Engineer: The target is a DUF6941 family protein from Priestia.

Target sequence: MAKISSIIVSEDTFNNENEMIIKNPYTIITPYAVPGNFSFVLTFSMIELQPGTSYSLEINIQNPHGENIREPGIIDFDYQPSPEEKTRSRDSASLSLNFKNVVFKEEGLHTFYVELKGHNRKELEIPVFSLVQ

Starting minibinder: MLVFELTLGNFTFRYYEDDDDDDYVLVDKEVERLSDDKARITLTYADKDDPDDEEVVEFDIDPIAPFRHR

Computed backbone of the complex, before any changes:
Amino acid sequence: MAKISSIIVSEDTFNNENEMIIKNPYTIITPYAVPGNFSFVLTFSMIELQPGTSYSLEINIQNPHGENIREPGIIDFDYQPSPEEKTRSRDSASLSLNFKNVVFKEEGLHTFYVELKGHNRKELEIPVFSLVQ
Amino acid sequence: MLVFELTLGNFTFRYYEDDDDDDYVLVDKEVERLSDDKARITLTYADKDDPDDEEVVEFDIDPIAPFRHR
């Protein structure tokens, strides 16, 4: 069954010759002030994708009260491997979302999530605190 | 409403925007194919009441296999 296998929030994510490089995974997000903005990259992986199948992703961030801080991102996709390919590790993919100037209105533990609708959801908790006290 | 549709290798991606959301409007869309299997989509949104309040969403689609191809 298809699933989200991992989720990472970082300063940057890029590819270098068959390698995905994740720069500075965040264990804390520190906007200069709160309320304030902060930029980051959300990277997630999907595994066991089924050929000829359509999928839907929901992506967002919840504040310490469990409320979404913005409208969810919805991405639909079809997975169509060539007939020559095997259903092995090629049935996986990684996707990066570069979020710029996201406004954080509250300090505290935020939850980043990616849901593969009808399959599973992965969450990552990251504290948010202003750089300036 | 369909905002973009893009085929990369074994995947066809579609992004839809809710037409009923009038807080933000799409003001720029850029699709840059980086290779046969890699692309970058950049979507820029602005608040209708505050055009200086912009959000940018980028998608890097990367077919990283767990093992090398020959």

Analyst: All structures and outcomes here are model predictions, untested by experiment.

Engineer: Binder Asn10 rests against target Tyr79, Gln80 and Pro81 and hydrogen-bonds to Glu85, while binder Glu58 engages target Asn98 and Lys100. What does N10G/E58Q do to the interaction?

Analyst: Nothing notable; it is predicted to hold. Gly10 keeps only backbone hydrogen bonds, and Gln58 loses the Lys100 salt bridge but still bonds to Asn98. The surviving bonds may suffice. The starting sequence remains the working design.

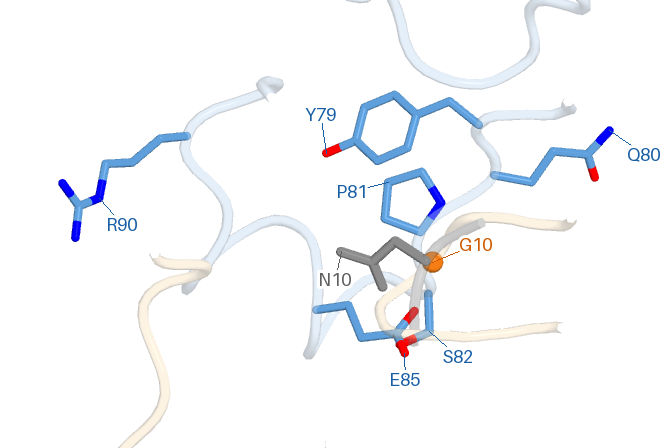
N10G near target Tyr79, Gln80, Pro81 and Glu85, with the old side chain gray, the new residue orange and the target blue. Throughout, dashed lines are the polar contacts of just the one model drawn; the text goes by what most predictions agree on, which may be fewer bonds.

Engineer: Binder Val57 grazes target Arg70 and Asn98, and binder Ile64 lies against target Asn15 and Met20. With V57F/I64M, does the binder hold on any differently?

Analyst: Yes, it is predicted to hold on better, and this mutant becomes the working design. Phe57 meets target Arg70 and Phe99, while Met64 keeps both neighbors and adds a backbone hydrogen bond to target Ser94. Fuller packing and backbone pairing may help, though neither replacement can take sole credit.

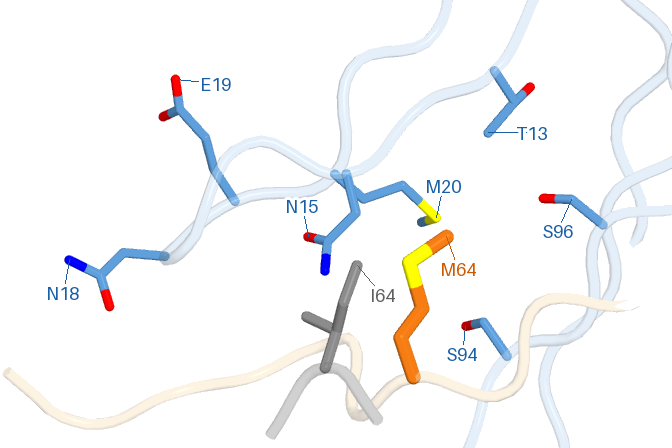
I64M near target Asn15, Met20 and Ser94.

Engineer: The binder's own Arg70, its last residue, has no lasting target contact. Is R70Y a weaker or stronger partner?

Analyst: Apparently neither, in the model. Tyrosine only brushes target Arg88, probably too lightly to matter.

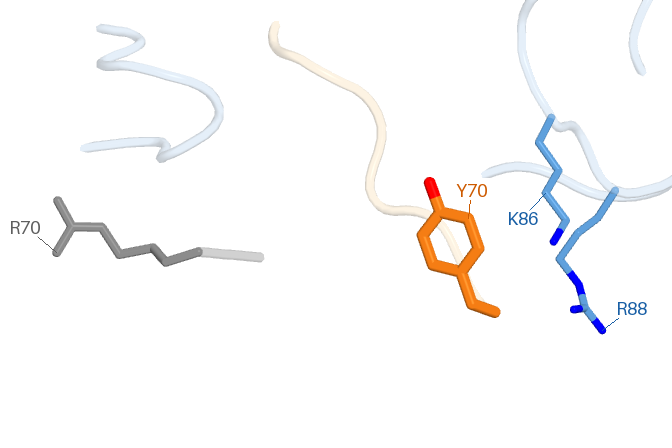
Binder R70Y near target Lys86 and Arg88.

Engineer: Phe13, on the binder's second strand, sits against target Phe77 and Leu95. Should I expect F13Y to boost binding?

Analyst: No, expect a decline. Tyrosine keeps Phe77 but loses Leu95, and contacts along the binder's fifth strand rearrange. Its hydroxyl probably suits this nonpolar patch poorly, so Phe13 stays.

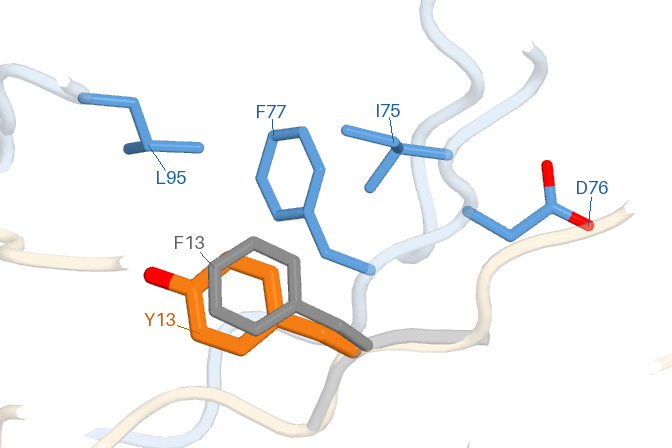
F13Y near target Phe77 and Leu95.

Engineer: Is binding gained or reduced with R70H, at the binder's unengaged end?

Analyst: Neither; predicted binding is unchanged. Histidine finds no stable partner either, which likely explains it.

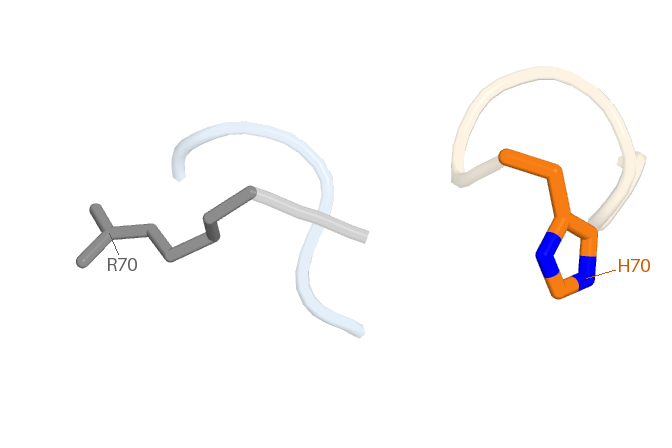
Binder R70H, with no target residue close enough to draw.

Engineer: Binder Phe11 touches target Leu49, Phe77, Tyr79 and Ala93, and binder Met64 meets target Asn15, Met20 and Ser94. What does F11L/M64F do to the interaction?

Analyst: The computed interaction holds steady. Leu11 retains only Tyr79, while Phe64 keeps methionine's contacts and adds packing against Ser94. Binder Phe67 also reaches Ala93. Gains may offset losses, and neither replacement is carried forward.

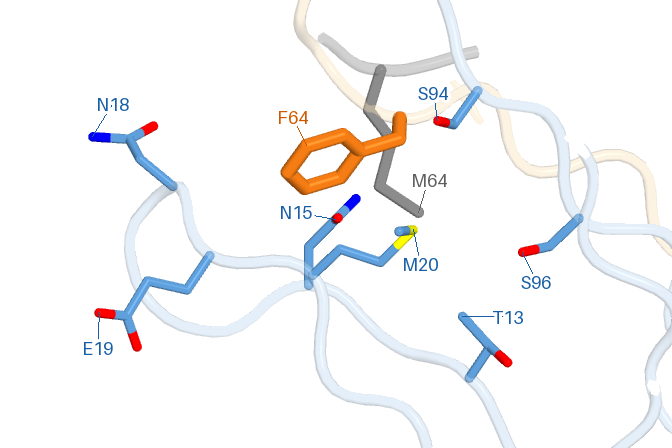
M64F near target Asn15, Met20 and Ser94.

Engineer: If R70S replaces the free arginine ending the binder, does it hold on any differently?

Analyst: Not really; the prediction is much as before. Serine also makes no lasting contact, suggesting this position contributes little.

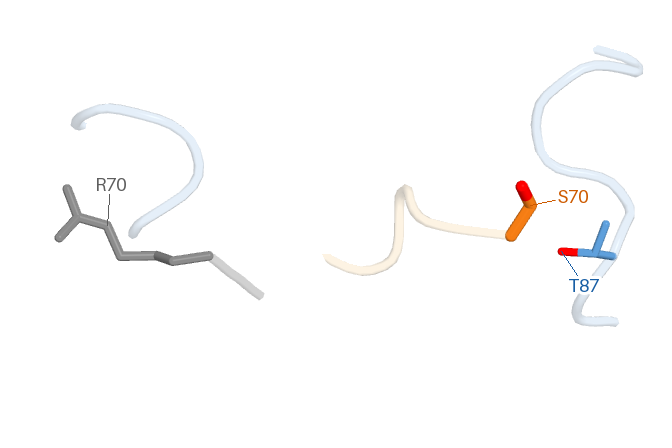
Binder R70S near target Thr87.

Engineer: Phe57, on the binder's fifth strand, leans on target Arg70 and Phe99. Is F57L a weaker or stronger partner?

Analyst: Neither, the model suggests. Leucine only skims those residues, so the ring's closer packing seems dispensable here. The working design still keeps Phe57.

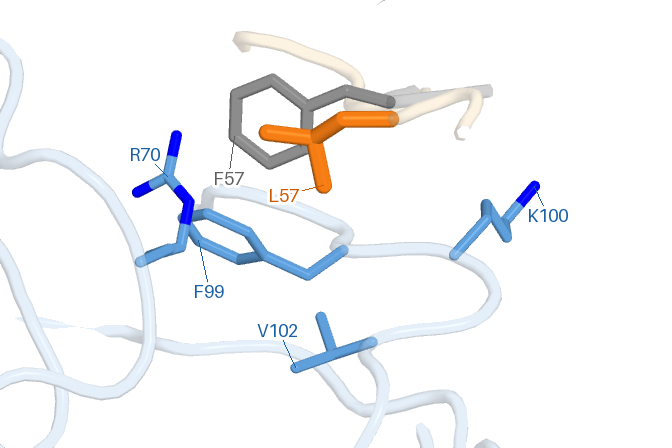
F57L near target Arg70 and Phe99.

Engineer: Binder Asn10 sits in a loop against target Tyr79, Gln80 and Pro81, bonding to Glu85. Should I expect N10E to boost binding?

Analyst: No, expect no change. Glutamate keeps the Gln80 backbone bond and Pro81 contact, but loses Tyr79 and brings a like charge near Glu85. Water or loop flexibility may soften the repulsion.

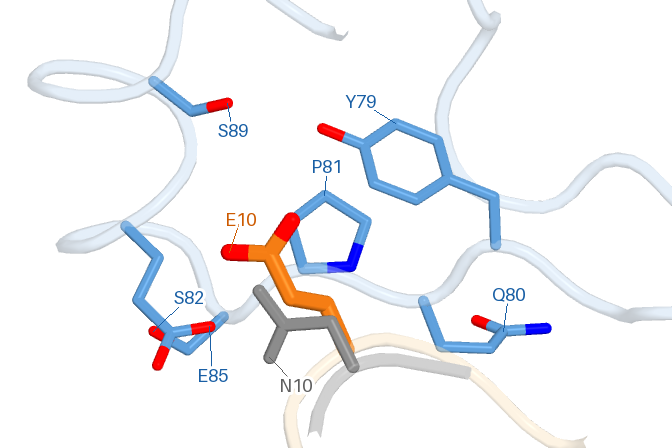
N10E near target Gln80, Pro81 and Glu85.

Engineer: Is binding gained or reduced with F13K, which replaces the binder ring lying against target Phe77 and Leu95?

Analyst: Greatly reduced, by prediction. The model cannot place this mutant reliably, so its contacts are unknown. Burying a charge against nonpolar side chains is probably costly.

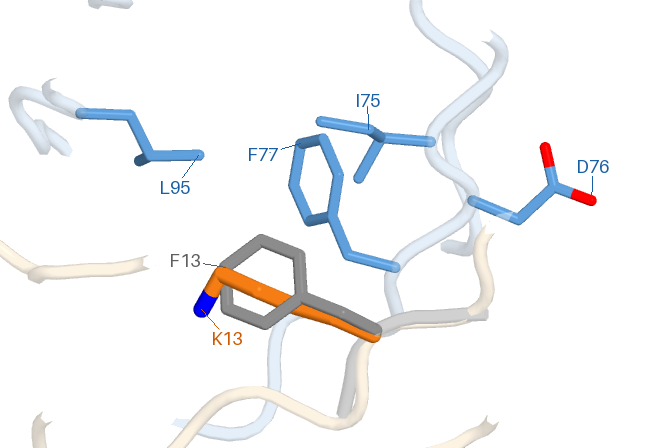
F13K with target Phe77 and Leu95.

Engineer: What does F13E do to the interaction, putting an acid where binder Phe13 meets those same two residues?

Analyst: It is predicted to loosen it sharply, again with no dependable bound arrangement. Since both charges fail, the likely problem is trading a hydrophobic ring for a group that prefers water.

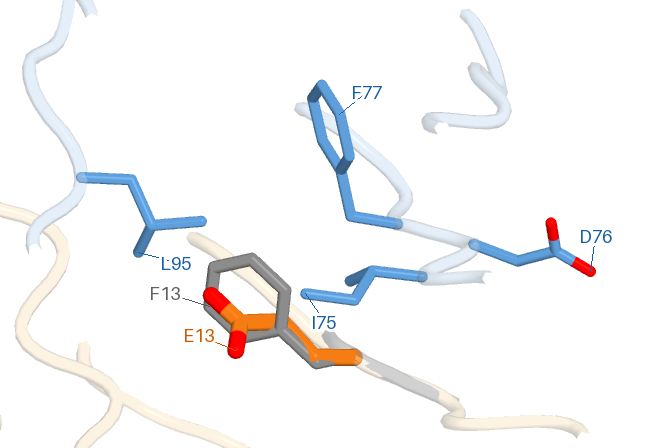
F13E with target Phe77 and Leu95.

Engineer: With N10K, replacing the binder asparagine that contacts target Tyr79 through Pro81 and Glu85, does the hold change?

Analyst: Yes, the modelled hold improves, and N10K joins the working design. Lysine lies along Tyr79 and Pro81, keeps the Gln80 backbone bond and forms a salt bridge with Glu85. That charge pair, unavailable to asparagine, glycine or glutamate, plausibly supplies the gain.

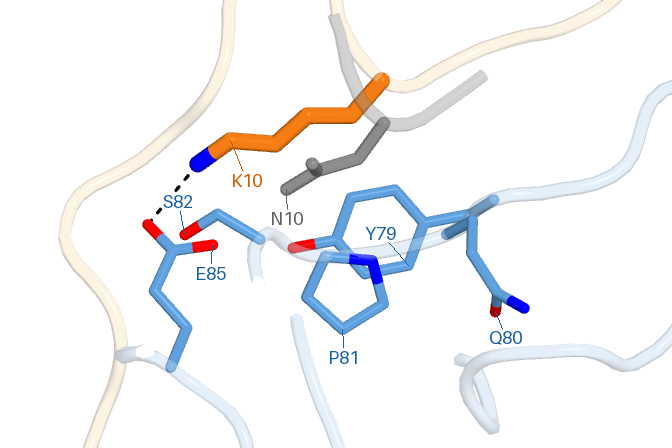
N10K near target Tyr79, Pro81 and Glu85.

Engineer: F13W enlarges the binder ring facing target Phe77 and Leu95. Is this mutant a weaker or stronger partner?

Analyst: Weaker, it appears from the prediction. Tryptophan keeps both contacts and adds target Ile75, but the binder shifts, and its Glu17 and Tyr45 lose their bonds to target Arg70. The larger ring probably fits only by disturbing the rest of the interface.

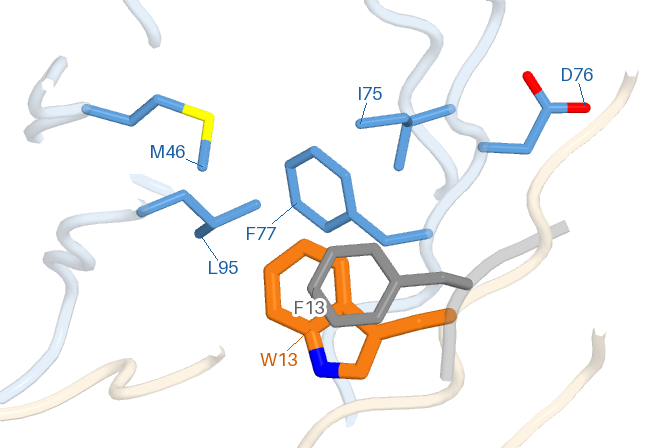
F13W near target Ile75, Phe77 and Leu95.

Engineer: Arg68, in the binder's tail, has no consistent target partner. Should I expect R68N to boost binding?

Analyst: No, expect about the same. Asparagine makes only glancing contact with target Arg88, likely adding little.

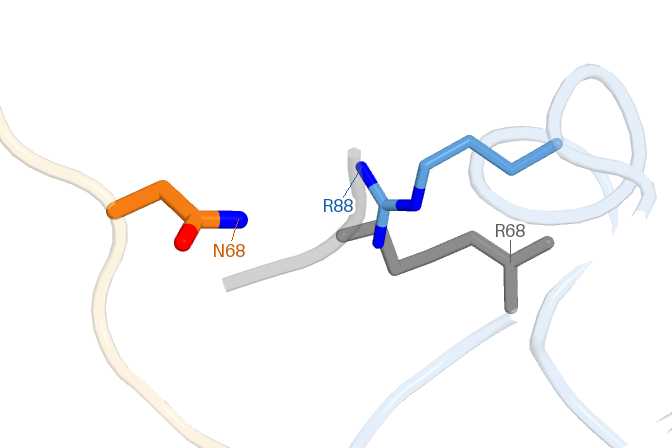
R68N near target Arg88.

Engineer: Asp62, on the binder's fifth strand, pairs its backbone with target Ser96. Is binding gained or reduced with D62T?

Analyst: Gained, according to the model, so the working design takes D62T. Threonine keeps the same bond, so local contacts don't explain the result. Elsewhere, binder Lys10 gains packing against target Gln80, and binder Phe11 against target Met46 and Leu95. Threonine's preference for strands may help seat the binder.

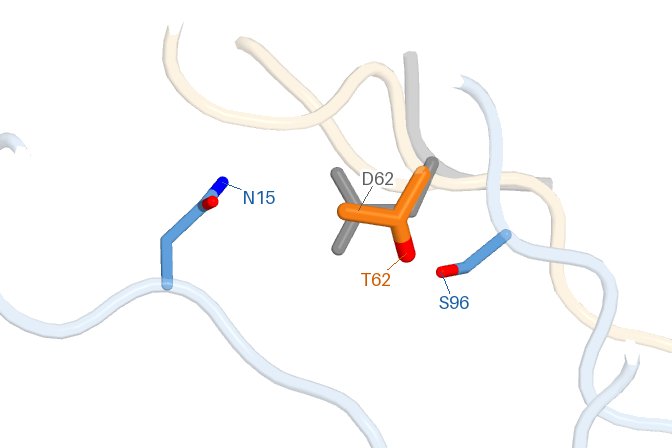
D62T near target Asn15 and Ser96.

Engineer: Binder Asp21, in a loop, and Thr42, on the fourth strand, make no persistent target contact. What does D21G/T42V do to the interaction?

Analyst: Nothing notable is predicted. Binder Phe67 picks up target Met20, but both new residues stay off the interface, which probably explains their small effect.

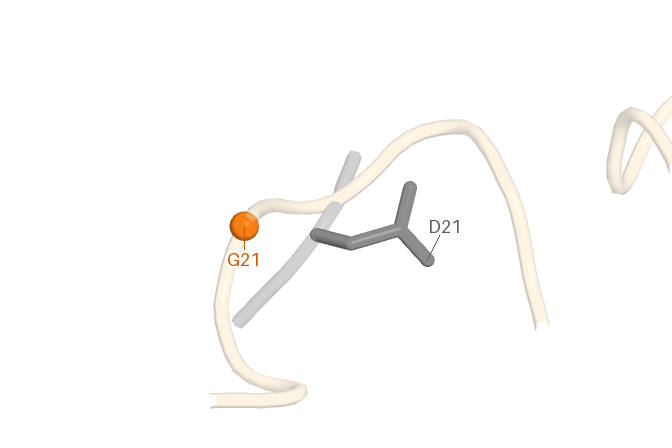
D21G, with no target residue close enough to draw.

Engineer: Which design comes out best overall?

Analyst: The one carrying N10K/V57F/D62T/I64M. It is predicted to bind far better than the start, with a confidently modelled interface.

Final sequence: MLVFELTLGKFTFRYYEDDDDDDYVLVDKEVERLSDDKARITLTYADKDDPDDEEVFEFDITPMAPFRHR

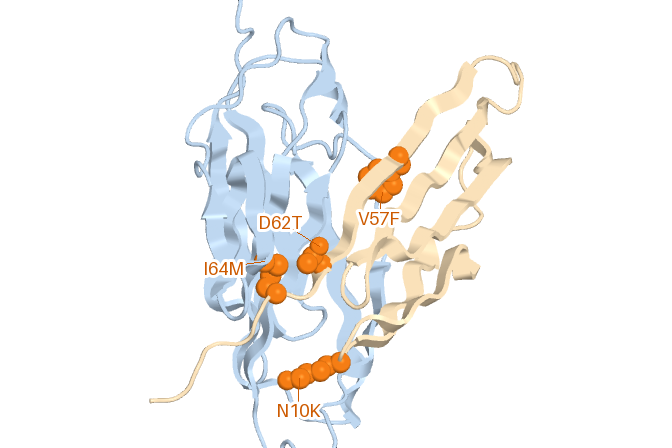
The final complex, with the target pale blue, the binder pale orange and side chains that differ from the start as orange spheres.

Engineer: What does this target want from a binder?

Analyst: The predictions favor backbone pairing along two target strands. Binder residues 12, 14 and 16 pair with target Asp78, Asp76 and Ile74, while binder residues 58, 60, 62 and 64 pair with target Lys100, Asn98, Ser96 and Ser94.

Hydrophobic side chains fill out that interface. The clearest preference is binder Phe13 against target Phe77 and Leu95. Binder Phe11 covers the same patch, though leucine is tolerated there alongside M64F. Binder Phe57 and Met64 help as a pair, with apparent room for other hydrophobic residues. The predictions also favor lysine at binder position 10, opposite target Glu85, and threonine at binder position 62.

They argue against a hydroxyl, a larger ring and above all a charge at binder position 13, and show no benefit from the replacements at binder positions 21, 42, 68 and 70.